# Nanobody mutations at a chagasin-domain interface

The target was a proteinase inhibitor I42 chagasin domain-containing protein from Rhodocyclales.

Target sequence: MPHQRLASDIGQTCRIALPSYPGSGATWYVDSAHAPIRITLEETLPEAGRLRAGSQVFALIGDIAGDYELRFVLKRAWHKEIRNSRRIVLQVRQATLGGGGH

Starting nanobody, numbered sequentially rather than by an antibody scheme: QVQLQESGGGLVQPGGSLRLSCTASESIFNLLFMGWYRQISGKERELVARIVPEDGVADYSDSVKGRFTITRDNTKNTVYLQMNSLKRGDTAVYYCNAEPIFVNGGGSIWGQGTQVTVSS

In silico complex, binder last:
Amino acid sequence: MPHQRLASDIGQTCRIALPSYPGSGATWYVDSAHAPIRITLEETLPEAGRLRAGSQVFALIGDIAGDYELRFVLKRAWHKEIRNSRRIVLQVRQATLGGGGH
Amino acid sequence: QVQLQESGGGLVQPGGSLRLSCTASESIFNLLFMGWYRQISGKERELVARIVPEDGVADYSDSVKGRFTITRDNTKNTVYLQMNSLKRGDTAVYYCNAEPIFVNGGGSIWGQGTQVTVSS
Repeated sequence: MPHQRLASDIGQTCRIALPSYPGSGATWYVDSAHAPIRITLEETLPEAGRLRAGSQVFALIGDIAGDYELRFVLKRAWHKEIRNSRRIVLQVRQATLGGGGH
Repeated sequence: QVQLQESGGGLVQPGGSLRLSCTASESIFNLLFMGWYRQISGKERELVARIVPEDGVADYSDSVKGRFTITRDNTKNTVYLQMNSLKRGDTAVYYCNAEPIFVNGGGSIWGQGTQVTVSS
């Protein structure tokens, strides 16, 4: 499976959504070293209506420029079985300096 | 930026079948969801069917369950909606829709819409 490539500026929040399946009991976890990328789960969007699939939204914030490979795994808590995985490459860039009016 | 190309649609009699297709301009593994909404004249756009491209899990509105089937062909970056046992109430403009994994890059992506008319 091809990995995802995303870009953000230092300090900017980048968000990804991964498919969730509440009836399965499995959720996504970060399964890699990720410093200096701060990763928080912002919400798990419930399936509207009676849908089987929803989403988990993670916020990613990089404080140091660089390329970072992040691995997310889908598994049940307290279990070793990984049901799925996703690799994401986050490119954190120096913020573009504002106009050059000097 | 993902673009969607739709095809299919047309005029069909009650009980007939049609197949819609929608092709993404890049890998559908970059998409969280892909599928169809429809707009029946005078009503709000409503979900018809959607699929998770990565694993093929599909969802359907109650009004189409058992009659419509959504499938994917990952090698062609295409999803298909097979519509069987069509009813006059299925007459609508059908819009292909995709939701990207990268939420900050933009919201939902929509096709141009395809008219489906069920009439004798």

All structures and binding effects described here were computed, and only experiments could confirm them.

## The CDR1 and CDR2 loops

The first mutant combined I28L in CDR1 with E54D in CDR2 and scored far below the starting design. Binder Ile28 had made no steady contact, whereas Glu54 had touched target Met1, hydrogen-bonded to Asn84 and formed a salt bridge with Arg86. The mutant could not be placed reliably on the target, and neither mutation could be blamed alone.

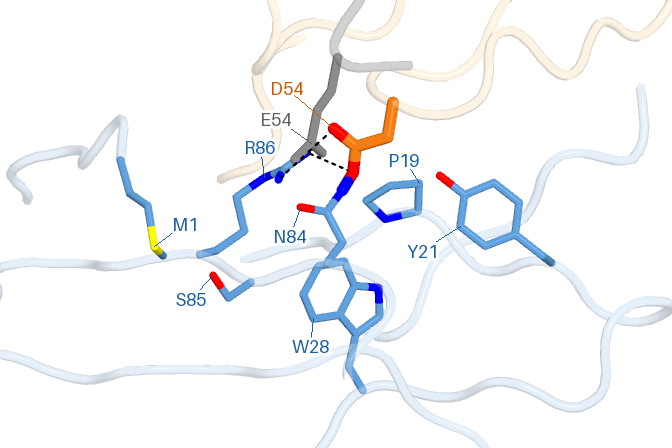
E54D near target Met1, Asn84 and Arg86, with the old side chain gray, the new one orange and target residues blue. Dashes in these pictures mark polar contacts in a single prediction; the text follows the consensus of the predictions, so the two can differ.

V52A with I101F brought a large predicted loss. Binder Val52 had rested against target Pro19 and Tyr21, while binder Ile101 had paired its backbone with that of target Ala17. No dependable complex emerged, so lost packing from alanine and crowding by phenylalanine remained only possibilities.

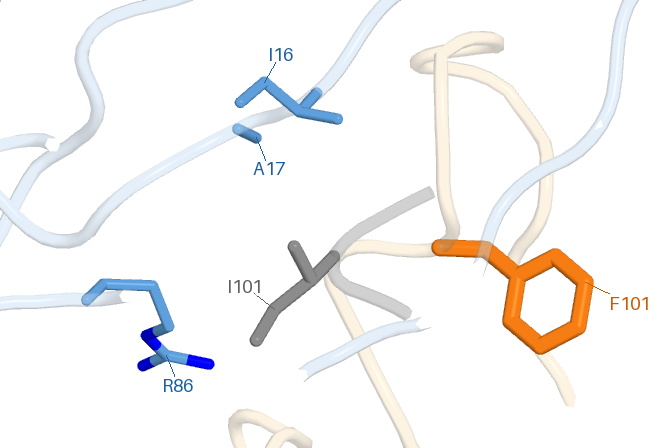
I101F, overlaid on the earlier design's pose, beside target Ile16, Ala17 and Arg86.

The L32F, I101S mutant was a much poorer predicted binder. Binder Leu32 had covered target Ala17, Leu18 and Pro19. The new binding mode was uncertain, but a rigid ring may have fitted this patch badly, or serine may have been too small and polar beside it.

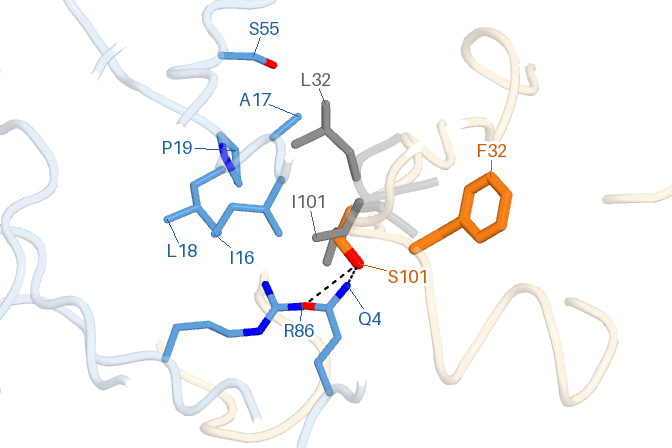
I101S and L32F with target Ile16, Ala17, Leu18 and Pro19.

F29L and L32I together were predicted to improve binding, and this mutant replaced the starting design as the incumbent. Binder Leu29 made no steady contact, whereas Phe29 had touched target Met1 and bonded through its backbone to Gln4 and Arg86. Binder Ile32 still covered target Ala17, Leu18 and Pro19 and also reached Ser55. Branching nearer the backbone may have suited this surface, although neither mutation was tested alone.

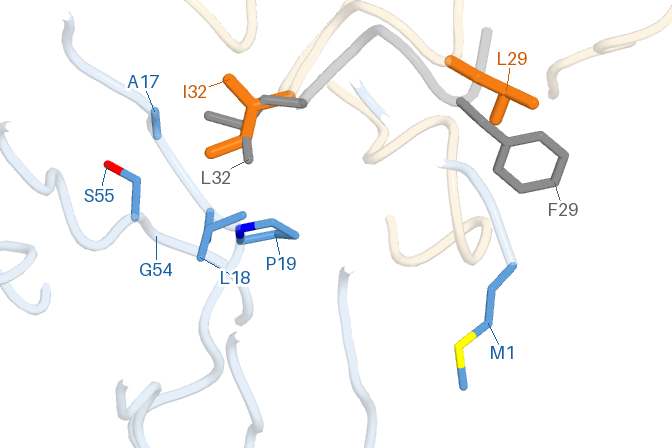
L32I and F29L with target Met1, Ala17, Pro19 and Ser55.

With I32M and R50W, the modelled interaction became much weaker. Binder Met32 touched the same residues as isoleucine had. Binder Trp50 lay against target Leu51 and Ala53 but lacked arginine's hydrogen bond to the Ala53 backbone, and neighbouring contacts shifted. Nonpolar bulk may have been a poor substitute for that bond.

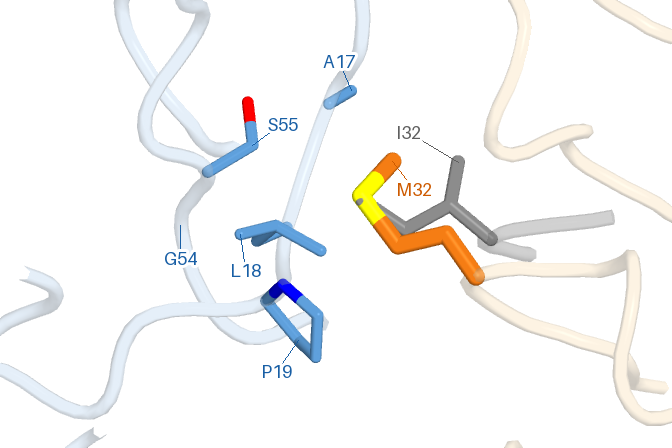
I32M against target Ala17, Leu18, Pro19 and Ser55.

## CDR3 along the target strand, and its neighbouring loops

The triple mutant I101V, F102Y, V103L scored above the incumbent and took its place. Binder Val101 kept the backbone bond to target Ala17 and the contact with Ile16, and added Gln4. Binder Tyr102 extended the ring's contact from target Leu6 to Cys14. Where binder Val103 had only grazed target Arg15 and Ala17 in the previous incumbent, Leu103 packed against both, reached target Val57 and formed a backbone bond with Arg15. Together, the mutations appeared to seat CDR3 more snugly along the strand.

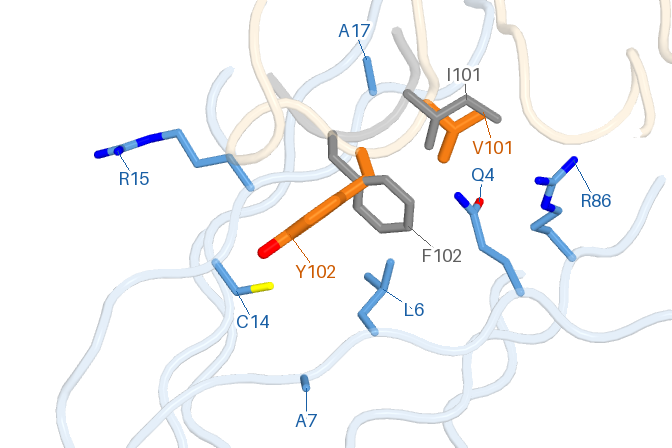
I101V and F102Y with target Gln4, Leu6, Cys14 and Ala17.

L29I, N30G and L103V were predicted to impair binding severely. In the incumbent, the backbone of binder Leu29 had bonded to target Arg86, and binder Asn30 had brushed target Gln4. The mutant had no reliable placement. Glycine may have loosened CDR1, while valine may have shortened the reach of CDR3.

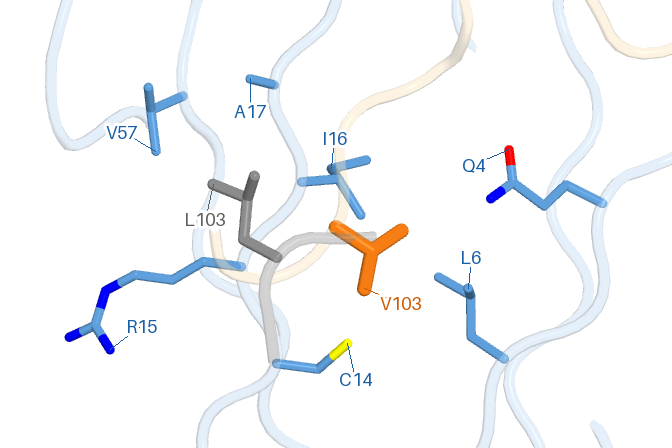
L103V beside target Arg15, Ala17 and Val57.

A large predicted loss followed V52P, D59R and V101I. Binder Val52 had touched target Pro19, and binder Asp59 had hydrogen-bonded to the backbone of target Arg52 and Ala53. The new contacts could not be established, but arginine cannot accept hydrogen bonds as aspartate does, and it would bring positive charge near target Arg52. Proline could also have distorted CDR2.

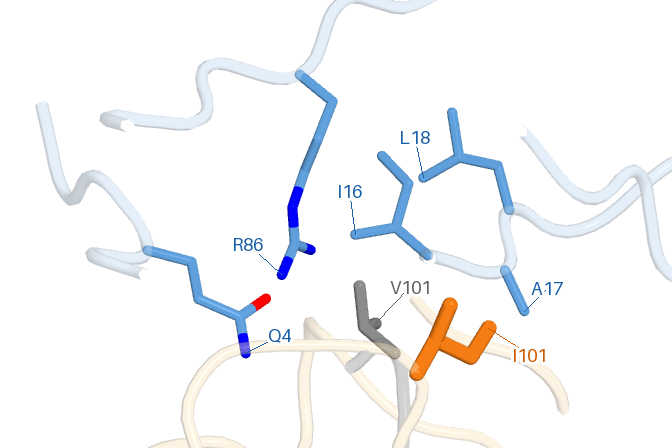
V101I, overlaid on the earlier design's pose, near target Gln4, Ile16 and Ala17.

The D55P, Y102E mutant scored far below the incumbent. Proline removed the hydrogen bond from binder Asp55 to target Tyr21, and neighbouring binder Glu54 lost its bond to target Asn84. Binder Glu102 still touched target Leu6 but no longer Cys14. Both the missing bonds and a charge against nonpolar side chains plausibly contributed.

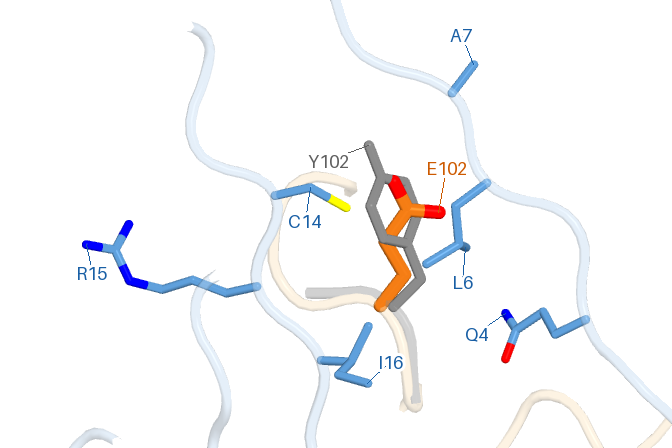
Y102E beside target Leu6, Ala7 and Cys14.

Pairing I32M with F33H made the modelled interaction much weaker. Binder Phe33 had lain over target Ala53 and Gly54, small residues that let a ring approach the backbone. The more polar histidine may have suited them less well, but the complex was uncertain and methionine could also have been responsible.

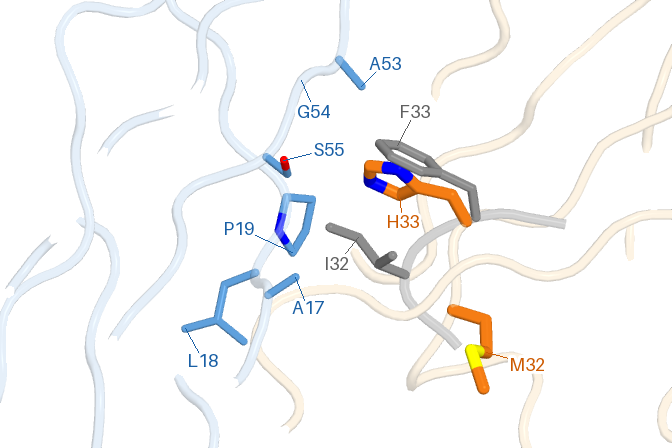
F33H and I32M, overlaid on the earlier design's pose, with target Pro19, Ala53 and Gly54.

I32A, V52I and L103V yielded a far poorer predicted binder, with no trustworthy bound structure. Trimming binder Ile32 and Leu103 probably removed packing around target Ala17, which both had touched. The effect of enlarging binder Val52 beside target Pro19 could not be separated.

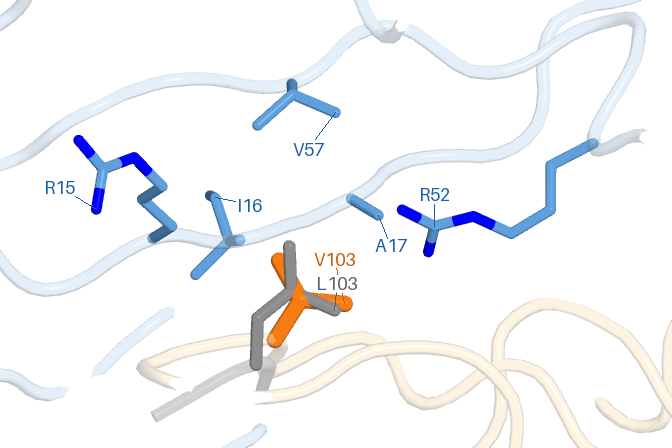
L103V with target Arg15, Ile16, Ala17 and Val57.

## The polar rim and the adjoining nonpolar patches

E54D with G105R produced a predicted gain, and both were carried forward. Binder Asp54 kept the hydrogen bond to target Asn84, while binder Arg105, like the glycine before it, made no steady contact. Elsewhere, binder Arg50 gained a salt bridge with target Glu47, and binder Tyr102 bonded to the backbone of target Ala7. Contacts at the mutated sites did not explain the gain. Since E54D had also appeared in the first mutant, its partner mutation or the surrounding sequence evidently mattered.

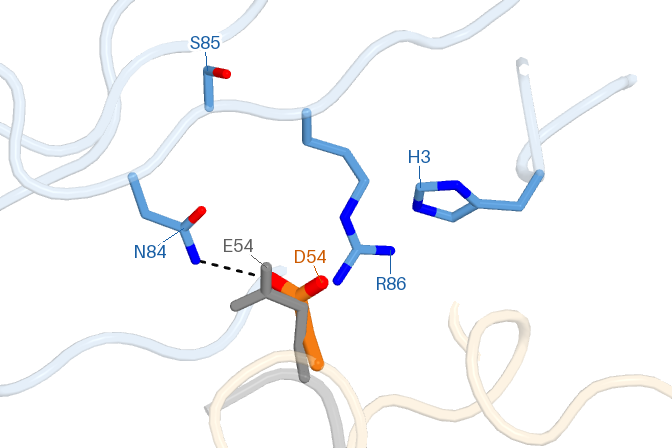
E54D near target Asn84, Ser85 and Arg86.

F33W, R50Y and D54Y were predicted to impair binding greatly. Binder Trp33 added contacts with target Pro19 and Glu47, and binder Tyr54 exchanged the bond to target Asn84 for bonds to the backbone of Pro2 and Ser85. Binder Tyr50, however, lost the salt bridge to target Glu47 and the bond to Ala53. The new aromatic contacts apparently failed to compensate.

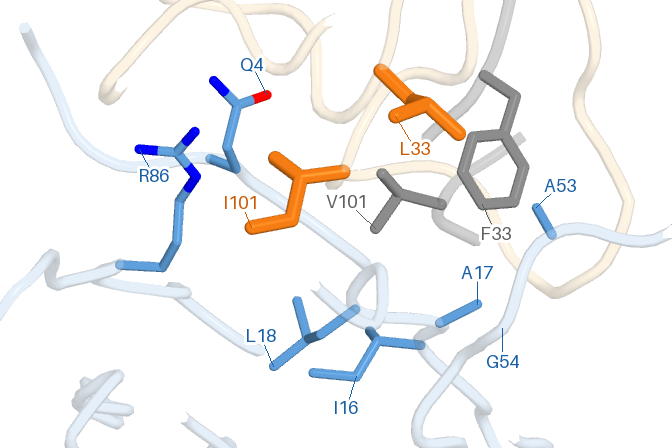
D54Y and F33W with target Pro2, Glu47, Gly54 and Ser85.

The mutant carrying F33L, A58I and V101I scored far below the incumbent. Binder Ala58 had bonded through its backbone to target Arg52, next to the residues covered by binder Phe33. Losing the flat ring or adding bulk nearby might have disturbed this region, though the modelled complex was too uncertain to tell.

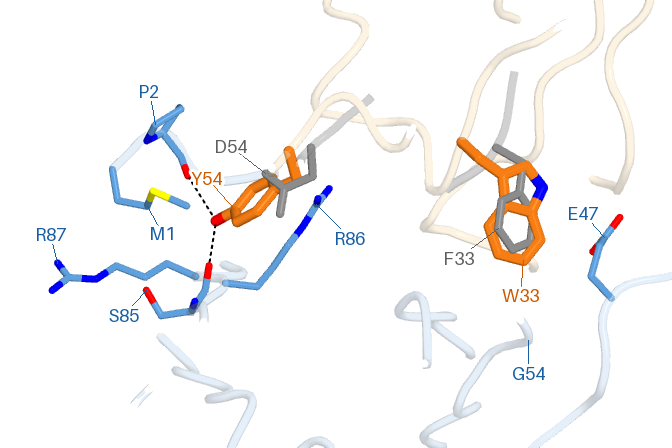
V101I and F33L with target Ile16, Ala17, Ala53 and Gly54.

I32L and Y102P led to a large predicted loss and left no convincing binding mode. Proline removed the binder ring that had touched target Leu6 and Cys14, and it may have bent CDR3 away from the strand. Leucine at binder position 32 had been accommodated in the starting design, making proline the likelier cause.

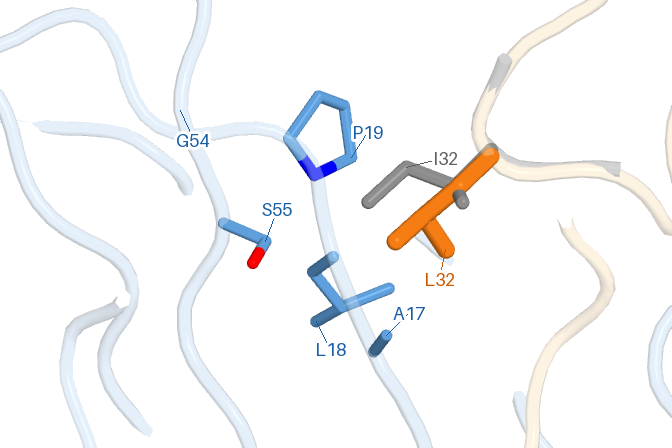
I32L, overlaid on the earlier design's pose, against target Ala17, Leu18, Pro19 and Ser55.

With V101I and L103V, the modelled interaction grew weaker. Both backbone bonds to the target strand survived, but binder Ile101 lost target Gln4, and binder Val103 touched target Ile16 in place of Val57. The salt bridge from binder Arg50 to target Glu47 also disappeared. Because binder Tyr102 was unchanged, this comparison supported the Val101 and Leu103 pair, without distinguishing between them.

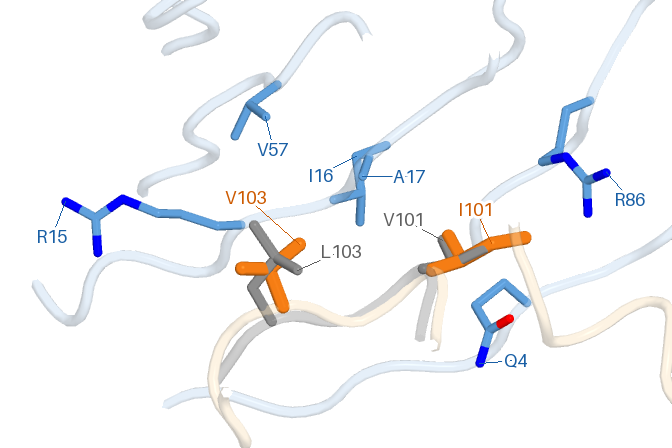
V101I and L103V with target Gln4, Arg15, Ile16 and Val57.

I32G, R50E and D59E made a much poorer predicted binder, whose position on the target was unresolved. Glycine removed the side chain covering target Ala17 to Pro19, and binder Glu50 would be expected to repel target Glu47. Lengthening binder Asp59 might also have misaligned its bonds to the target backbone.

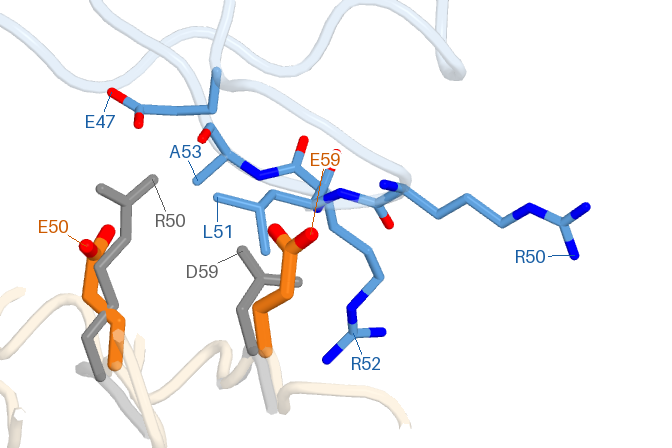
R50E and D59E, overlaid on the earlier design's pose, near target Glu47, Arg52 and Ala53.

## The whole interface

The best design carried F29L, L32I, E54D, I101V, F102Y, V103L and G105R. It scored far above the starting nanobody, and its interface was predicted with confidence.

Final sequence: QVQLQESGGGLVQPGGSLRLSCTASESILNLIFMGWYRQISGKERELVARIVPDDGVADYSDSVKGRFTITRDNTKNTVYLQMNSLKRGDTAVYYCNAEPVYLNRGGSIWGQGTQVTVSS

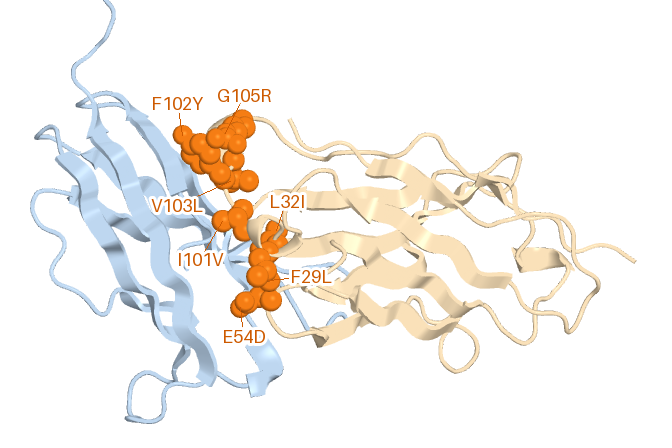
The final complex, with the target pale blue, the binder pale orange and side chains that differ from the start as orange spheres.

The predictions favored a CDR3 that paired its backbone with target Arg15 and Ala17, with compact valine at binder position 101, an aromatic ring at 102 and leucine at 103. They also favored binder Ile32 over target Ala17 to Pro19, and binder Phe33 over target Ala53 and Gly54.

Around this packing, the preferred designs kept polar anchors: binder Arg50 to target Glu47 and Ala53, binder Asp59 to the backbone of target Arg52 and Ala53, binder Asp55 to target Tyr21, and an acidic binder residue 54 to target Asn84.

Because mutations always came in groups, these preferences were inferred rather than isolated. The predictions disfavored combinations that reversed the charges of those anchors or replaced them with aromatics, shrank binder residues 32 or 103, replaced Phe33, or put proline into the contacting loops.